The starting design is a 67-residue minibinder that lays two helices against its target, Immunity protein 22 from Bacillales.

Starting design: SSEEEIREELAREYAIEEARFRDAAALALYRMEKRGTYTPEAFEETLARLRARMEEKFKHFAIRVRQ

Target: MEKKGYVSMFIGDVSSFEELESYVMQSYTEDGDWVNSQFEKDFSIEYYDEDFLEVEFYNEPSNDLRVILKGFSYDEKIIPGFIGICGEYLDQEVNSVILLYNFAYDGTVKETNRFRFLGALPYM

Modelled complex:
Amino acid sequence: MEKKGYVSMFIGDVSSFEELESYVMQSYTEDGDWVNSQFEKDFSIEYYDEDFLEVEFYNEPSNDLRVILKGFSYDEKIIPGFIGICGEYLDQEVNSVILLYNFAYDGTVKETNRFRFLGALPYM
Amino acid sequence: SSEEEIREELAREYAIEEARFRDAAALALYRMEKRGTYTPEAFEETLARLRARMEEKFKHFAIRVRQ
Repeated sequence: MEKKGYVSMFIGDVSSFEELESYVMQSYTEDGDWVNSQFEKDFSIEYYDEDFLEVEFYNEPSNDLRVILKGFSYDEKIIPGFIGICGEYLDQEVNSVILLYNFAYDGTVKETNRFRFLGALPYM
Repeated sequence: SSEEEIREELAREYAIEEARFRDAAALALYRMEKRGTYTPEAFEETLARLRARMEEKFKHFAIRVRQ
């Protein structure tokens, strides 16, 4: 759900940055009907504001949160926060990150075949 | 009046959307600086895109309020 000052983190593996962009893309049909992204469908998210979405794809997969999260907005607060709940290293290497700012995911789906929800934390 | 109430609701929503625009702009600037990709031109283009989206969301809201 929308929640100012929170960030929700999802990690996964895709084949390219273009696939990641397509995964989170929201659109309208030619008739003007809203089409949720596949990301929203997978996690049963009714809506997120794309202006608060940051994504990254890495050609070299990593399990190190300091590497994975470097360069995202508020990374100096986000990195220690997620290390506190996940440890410095993930249990597997990943090549993709989705951060939803001002959103605290509270759905029951924690993992799909593509992405896994790690947690929601305050960043402000 | 009913028209006055509609006008006040539109003003409140516009203020909400403007605050979101400012928050989104600040977030984008933060990332540009962290990644070393900031230029005035890139940020101006980002601001224009964010403002266009804010205006589109507000237009949608305004149509729904009058239905």

All structures and outcomes here are computed rather than measured, so real binding may differ.

On the binder's first helix, Asp23, Ala24 and Leu27 gather around the target's Phe52, and Tyr30 rests against its Ser73 and Tyr74. Along the same helix, Arg20, Arg31, Lys34 and Arg35 pair with acidic target residues. The second helix brings Leu50, Arg53 and Lys57 to the target's acidic loop, Asp49 to Asp51. Each mutant is made from, and compared with, the best design so far, which we call the template.

True or false: the Lys34→His mutant and the template should bind the target about equally?

Prediction: False; the mutant binds worse. Lys34 forms salt bridges with the target's Asp75 and Glu76 and touches Gly71. Histidine still meets those acids but bridges to neither, probably because it is shorter and mostly uncharged.

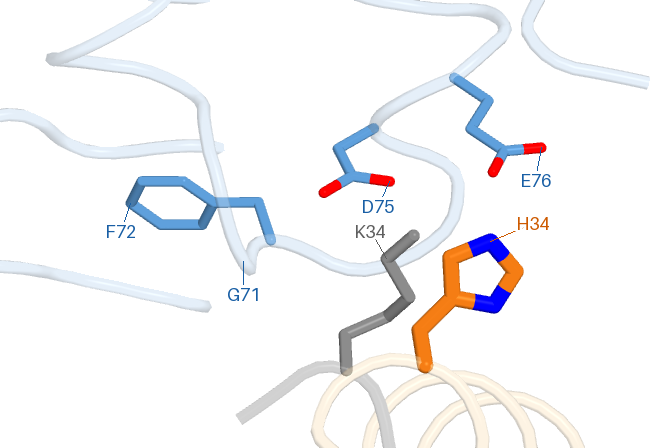
Lys34→His, with the old side chain in gray, the new one in orange, and target residues Gly71, Phe72, Asp75 and Glu76 in blue. Here and below, any dashes link polar atoms that lie close in one sampled model; the discussion ignores those that don't recur across predictions.

Would swapping the template for the Leu50→Tyr mutant improve our binder?

Prediction: No, it is a lateral change. Tyrosine lies against the target's Asp51 just as leucine does, and the larger ring seems to add little. The binder's Arg31 loses its links to the target's Val55 and Glu56 at no evident net cost. We keep leucine.

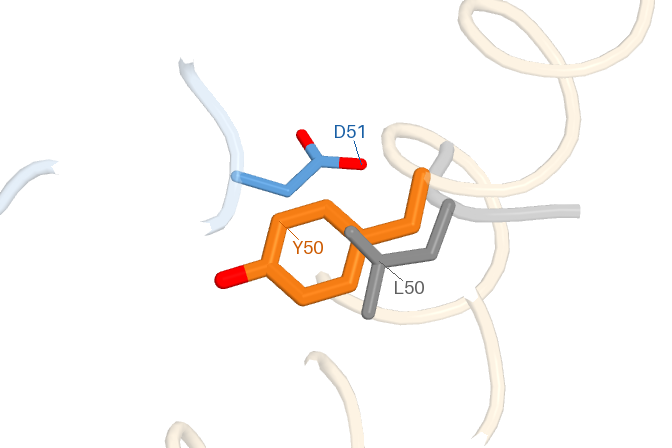
Leu50→Tyr beside the target's Asp51.

Is Arg20→Met bad news for binding?

Prediction: Yes, binding suffers. The salt bridge from Arg20 to the target's Glu2 gives way to a simple contact between methionine and the target's Asp49. A neutral side chain is presumably a poor partner for these acidic surroundings.

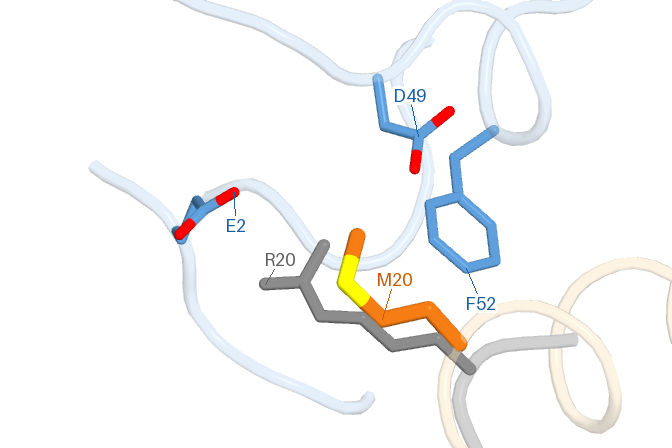
Arg20→Met with the target's Glu2, Asp49 and Phe52.

Would the Arg20→Tyr mutant bind more weakly than the template, or more strongly?

Prediction: More weakly, most likely. This mutant cannot be placed reliably on the target, so we have no new contacts to read. Removing the positive charge that pairs with the target's Glu2 is a plausible cause, as with methionine.

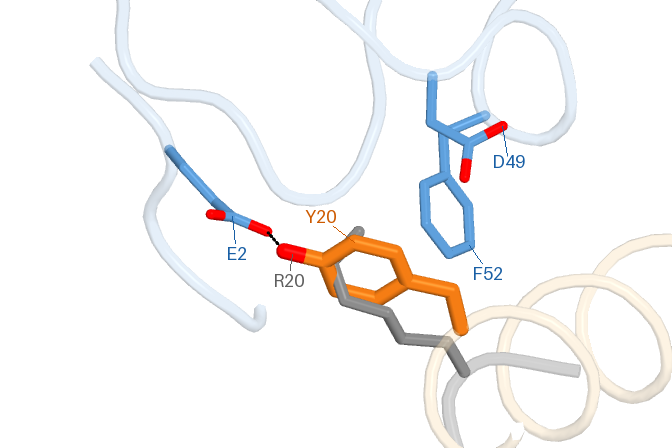
Arg20→Tyr with the target's Glu2, Asp49 and Phe52.

How does the Leu27→Met mutant measure up to the template?

Prediction: It probably underperforms. Leu27 nestles among the target's Phe52, Tyr74 and Tyr101, and also meets Ser73 through packing and a backbone hydrogen bond. Methionine keeps the aromatic neighbours but loses Ser73. Both side chains are hydrophobic, which suggests that leucine's branched shape matters here.

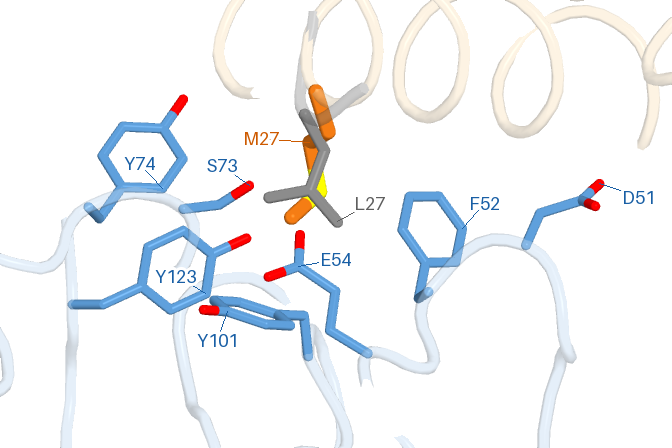
Leu27→Met among target residues including Phe52, Ser73, Tyr74 and Tyr101.

Is the design a worse binder than the template after Arg31→Met?

Prediction: Yes, it binds worse. Arg31 forms salt bridges with Glu54 and Glu56 on a target strand and hydrogen-bonds to the backbone of Val55 between them. Methionine merely leans on the target's Phe72 and Ser73. Its side chain has neither charge nor hydrogen-bond donors, and the missing polar network is the likely cost.

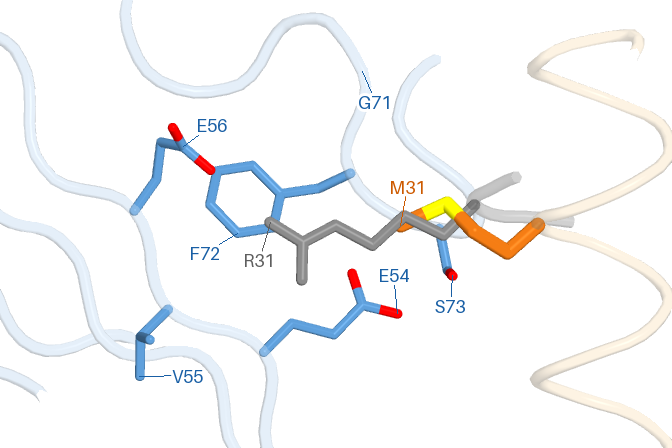
Arg31→Met with the target's Glu54 to Glu56 and Gly71 to Ser73.

True or false: we should expect the Arg53→Tyr mutant to bind about as well as the template?

Prediction: False; it binds worse. Arg53 pairs its charge with the target's Asp49, Glu50 and Asp51. Tyrosine stays against Glu50 and Asp51 and hydrogen-bonds to the Glu50 backbone, but this apparently cannot replace a positive charge on so acidic a loop.

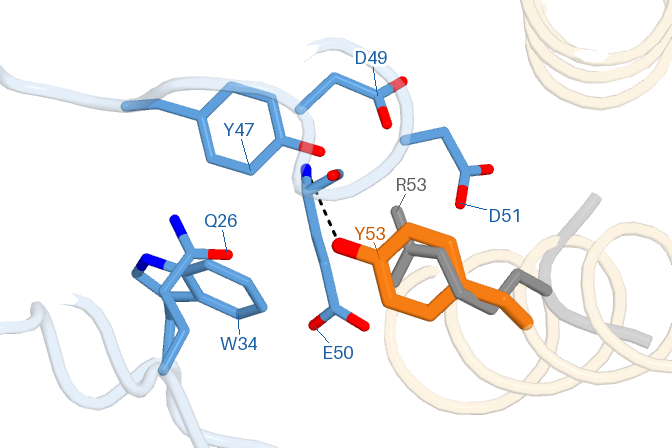
Arg53→Tyr with target residues including Asp49, Glu50 and Asp51.

Would trading the template for the Tyr30→Trp mutant be an improvement?

Prediction: No, a setback. Either ring rests on the target's Ser73 and Tyr74, so the local contacts do not explain the result. The binder's Arg31 loses its hydrogen bond to the target's Val55, but that also happens in the neutral Leu50→Tyr mutant.

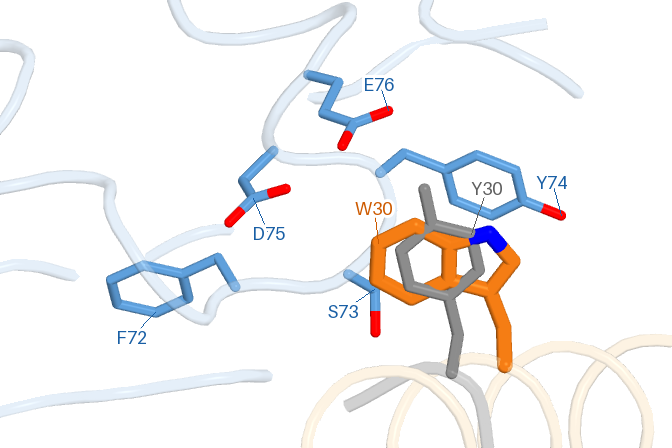
Tyr30→Trp beside the target's Phe72 to Glu76.

Does Arg53→Ala spell trouble for binding?

Prediction: Yes, binding suffers. Alanine makes no lasting contact with the target, and arginine's salt bridges to the Asp49 to Asp51 loop are gone. A large neutral residue and a small one have now both fallen short here, which points to charge as the useful property.

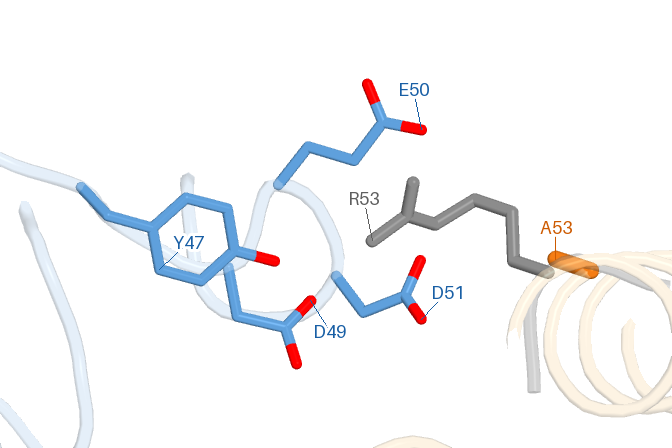
Arg53→Ala with the target's Tyr47, Asp49, Glu50 and Asp51.

Would the Ala24→Tyr mutant hold the target more loosely than the template does, or more tightly?

Prediction: Far more loosely, most likely. Ala24 sits directly against the target's Phe52, and with tyrosine there no trustworthy arrangement of the complex emerges. We can only infer that a space suited to a methyl group has no room for a ring.

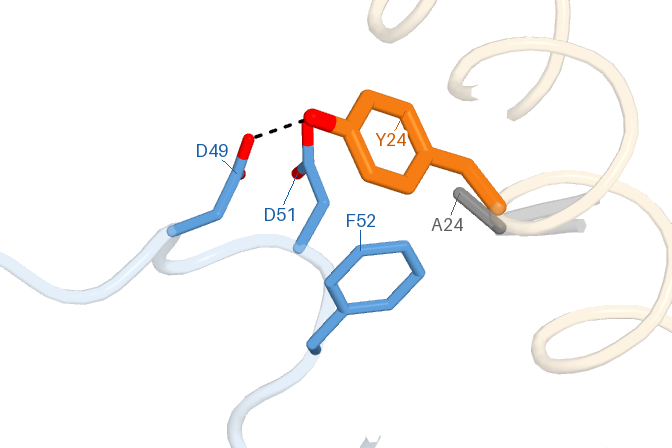
Ala24→Tyr with the target's Asp49, Asp51 and Phe52.

How does the binder fare against the template after Asp23→Gly?

Prediction: It probably underperforms. Asp23 forms a salt bridge with the target's Lys4 and lies against Phe52, whereas glycine loses the bridge and only grazes the ring. Glycine also tends to destabilize helices, which may add to the cost.

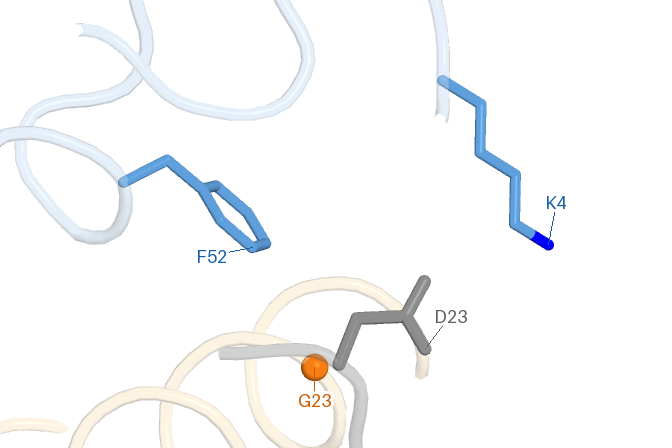
Asp23→Gly with the target's Lys4 and Phe52.

Does Lys57→Phe leave us with a worse binder than the template?

Prediction: Yes, it binds worse. Lys57 reaches from the second helix to pair with the target's Asp49, while phenylalanine finds no stable partner. The binder's Arg53 also lets go of the target's Glu50. Again, this loop seems to favor positive charge.

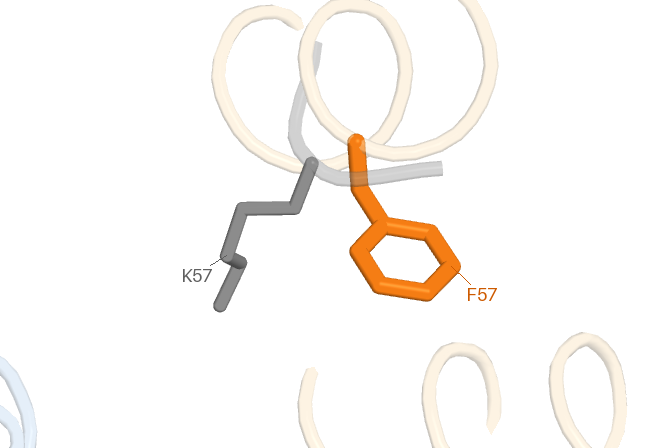
Lys57→Phe, with the old binder laid onto the new pose and no target residue near enough to draw.

True or false: the Asp23→Trp mutant and the template should bind about equally?

Prediction: False; the mutant binds worse. Tryptophan spreads over the target's Lys4, Phe52, Asn102 and Met124, but the salt bridge to Lys4 disappears, and the binder's Leu27 stops packing against the target's Ser73. Taken with the glycine mutant, this suggests that the charge pair is worth more than extra covered surface.

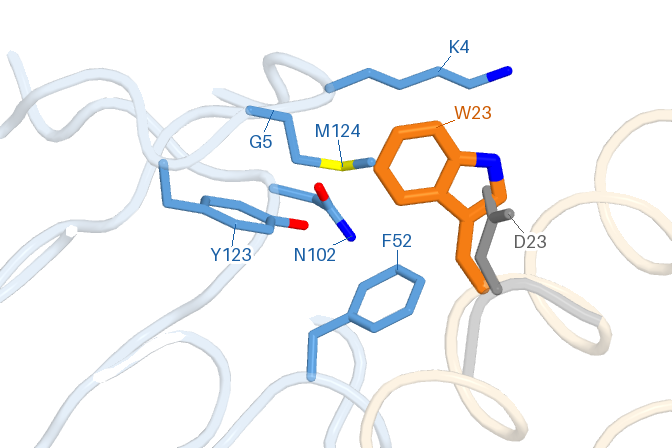
Asp23→Trp with target residues including Lys4, Phe52, Asn102 and Met124.

Would replacing the template with the Arg20→Lys mutant improve our binder?

Prediction: Yes, an improvement. Lysine preserves the salt bridge to the target's Glu2 and adds contact with Phe52. Elsewhere, the binder's Lys57 gains a bridge to the target's Asp51 and its His60 meets the target's Tyr28, although its Glu17 comes near the like-charged target Asp49. Those gains at Lys57 and His60 also appear in mutants that fare worse, so the likelier explanation is that lysine keeps the charge while fitting better beside the ring. This mutant becomes the template.

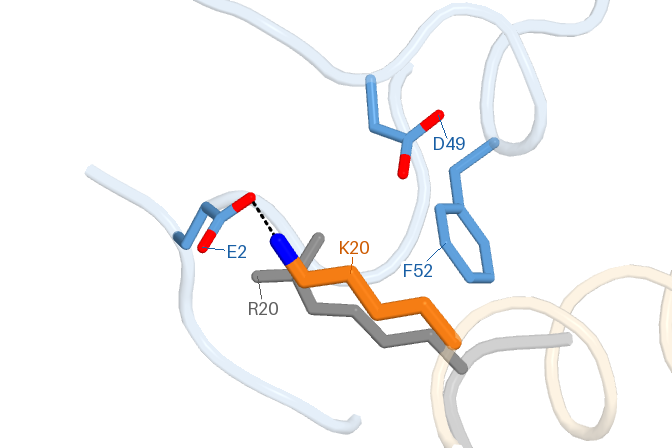
Arg20→Lys with the target's Glu2, Asp49 and Phe52.

Is Tyr30→Glu bad news for binding?

Prediction: No, good news: binding rises. Glutamate keeps tyrosine's contacts with the target's Ser73 and Tyr74 and adds a hydrogen bond to the Tyr74 backbone. Nearby, the binder's Arg31 gains a hydrogen bond to the backbone of the target's Gly71, and Lys34 now touches the target's Phe72. These additions seem to outweigh having a negative charge close to the target's Glu76. The template now carries Arg20→Lys/Tyr30→Glu.

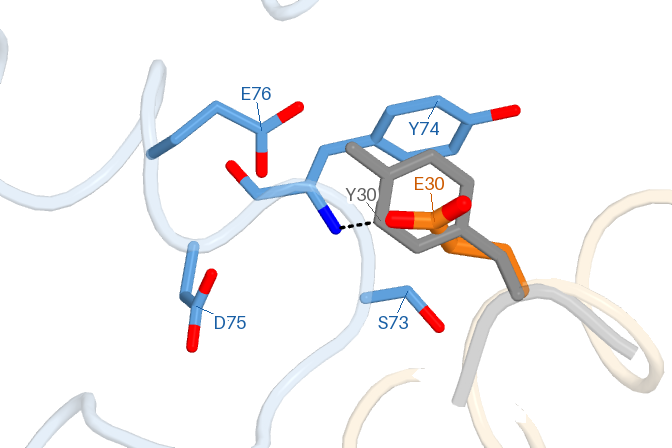
Tyr30→Glu with the target's Ser73, Tyr74, Asp75 and Glu76.

Would the Lys34→Ser mutant bind more weakly than this template, or more strongly?

Prediction: Probably neither; they are roughly equal. Serine gives up the salt bridges to the target's Asp75 and Glu76 but hydrogen-bonds to Asp75 and the Phe72 backbone. The binder's Glu30 loses both its bond to the target's Tyr74 and its unfavorable closeness to Glu76. The trades may cancel. Histidine made no such replacement bonds, though it was tried on an earlier template. We keep Lys34.

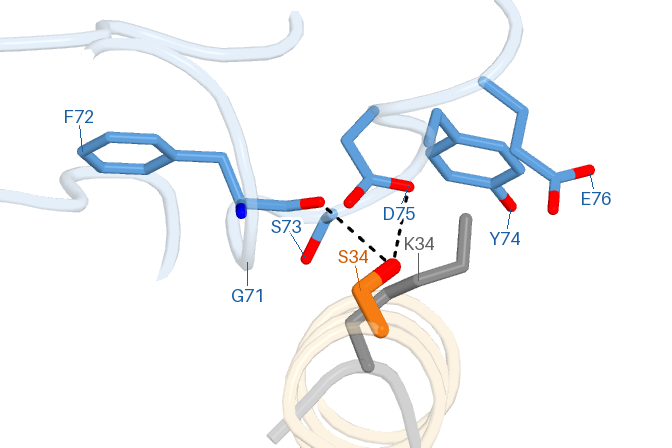
Lys34→Ser alongside the target's Gly71 to Glu76.

How does the Glu30→Trp mutant compare with the template?

Prediction: It probably underperforms, and by a wide margin. Tryptophan covers the target from Phe72 to Asp75 but lacks glutamate's hydrogen bond to the Tyr74 backbone. The binder's Arg31 also loses its bonds to the target backbone at Val55 and Gly71. Tryptophan has now fallen short of both tyrosine and glutamate, perhaps because its bulk disturbs the neighbouring polar contacts.

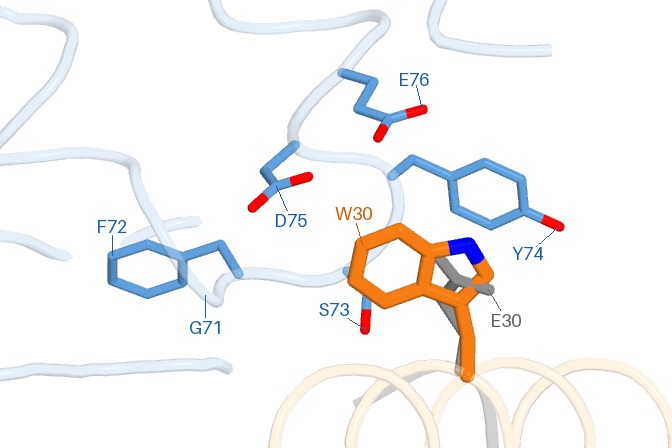
Glu30→Trp alongside the target's Gly71 to Glu76.

Is the design a worse binder than the template after Gln67→Arg?

Prediction: No, it binds about the same. Gln67, the binder's last residue, has no settled contact with the target. Arginine forms a salt bridge with the target's Asp33 and a hydrogen bond to the backbone of its Asp31, but bonds made by a flexible chain end may return little. The mutation is not carried forward.

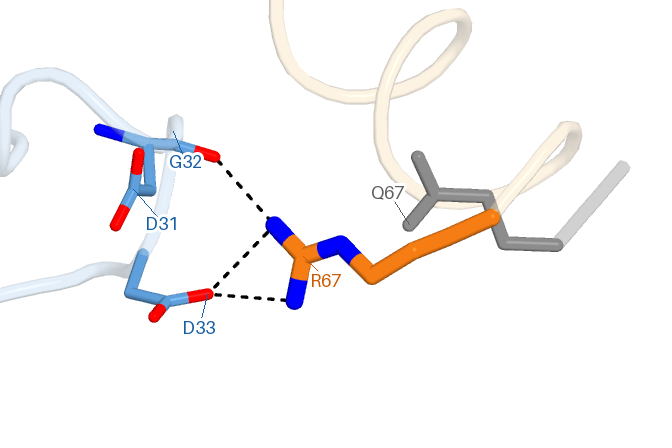
Gln67→Arg with the target's Asp31, Gly32 and Asp33.

The best design overall is Arg20→Lys/Tyr30→Glu. It is predicted to bind far better than the starting design, and its interface is modelled with confidence.

Final design: SSEEEIREELAREYAIEEAKFRDAAALALERMEKRGTYTPEAFEETLARLRARMEEKFKHFAIRVRQ

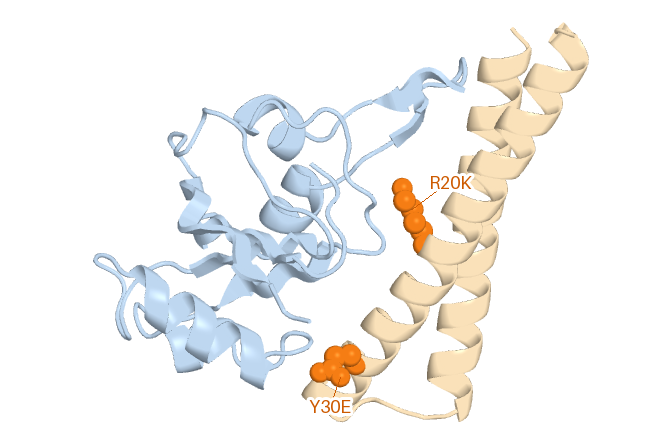
The final complex, with the target in pale blue, the binder in pale orange, and the Arg20→Lys/Tyr30→Glu side chains as orange spheres.

So what does this target want from a binder? The predictions favor a closely fitted hydrophobic centre around the target's Phe52, with a small alanine at binder position 24 and a branched leucine at 27. Around it they favor complementary charges: lysine at 20 for the target's Glu2, aspartate at 23 for its Lys4, arginine at 31 for its Glu54 and Glu56, and arginine at 53 with lysine at 57 for its Asp49 to Asp51 loop.

Along the target's Gly71 to Glu76 stretch, hydrogen bonding appears to matter alongside charge. Glutamate at binder position 30, which bonds to the target backbone, is favored over either ring tried, and 34 accepts lysine or a hydrogen-bonding serine. Positions 50 and 67 each tolerate the one change tried, without gain. The predictions argue against neutralizing 20, 23, 31, 53 or 57, against methionine at 27 or histidine at 34, and most strongly against tyrosine at 24 or tryptophan in place of the glutamate at 30.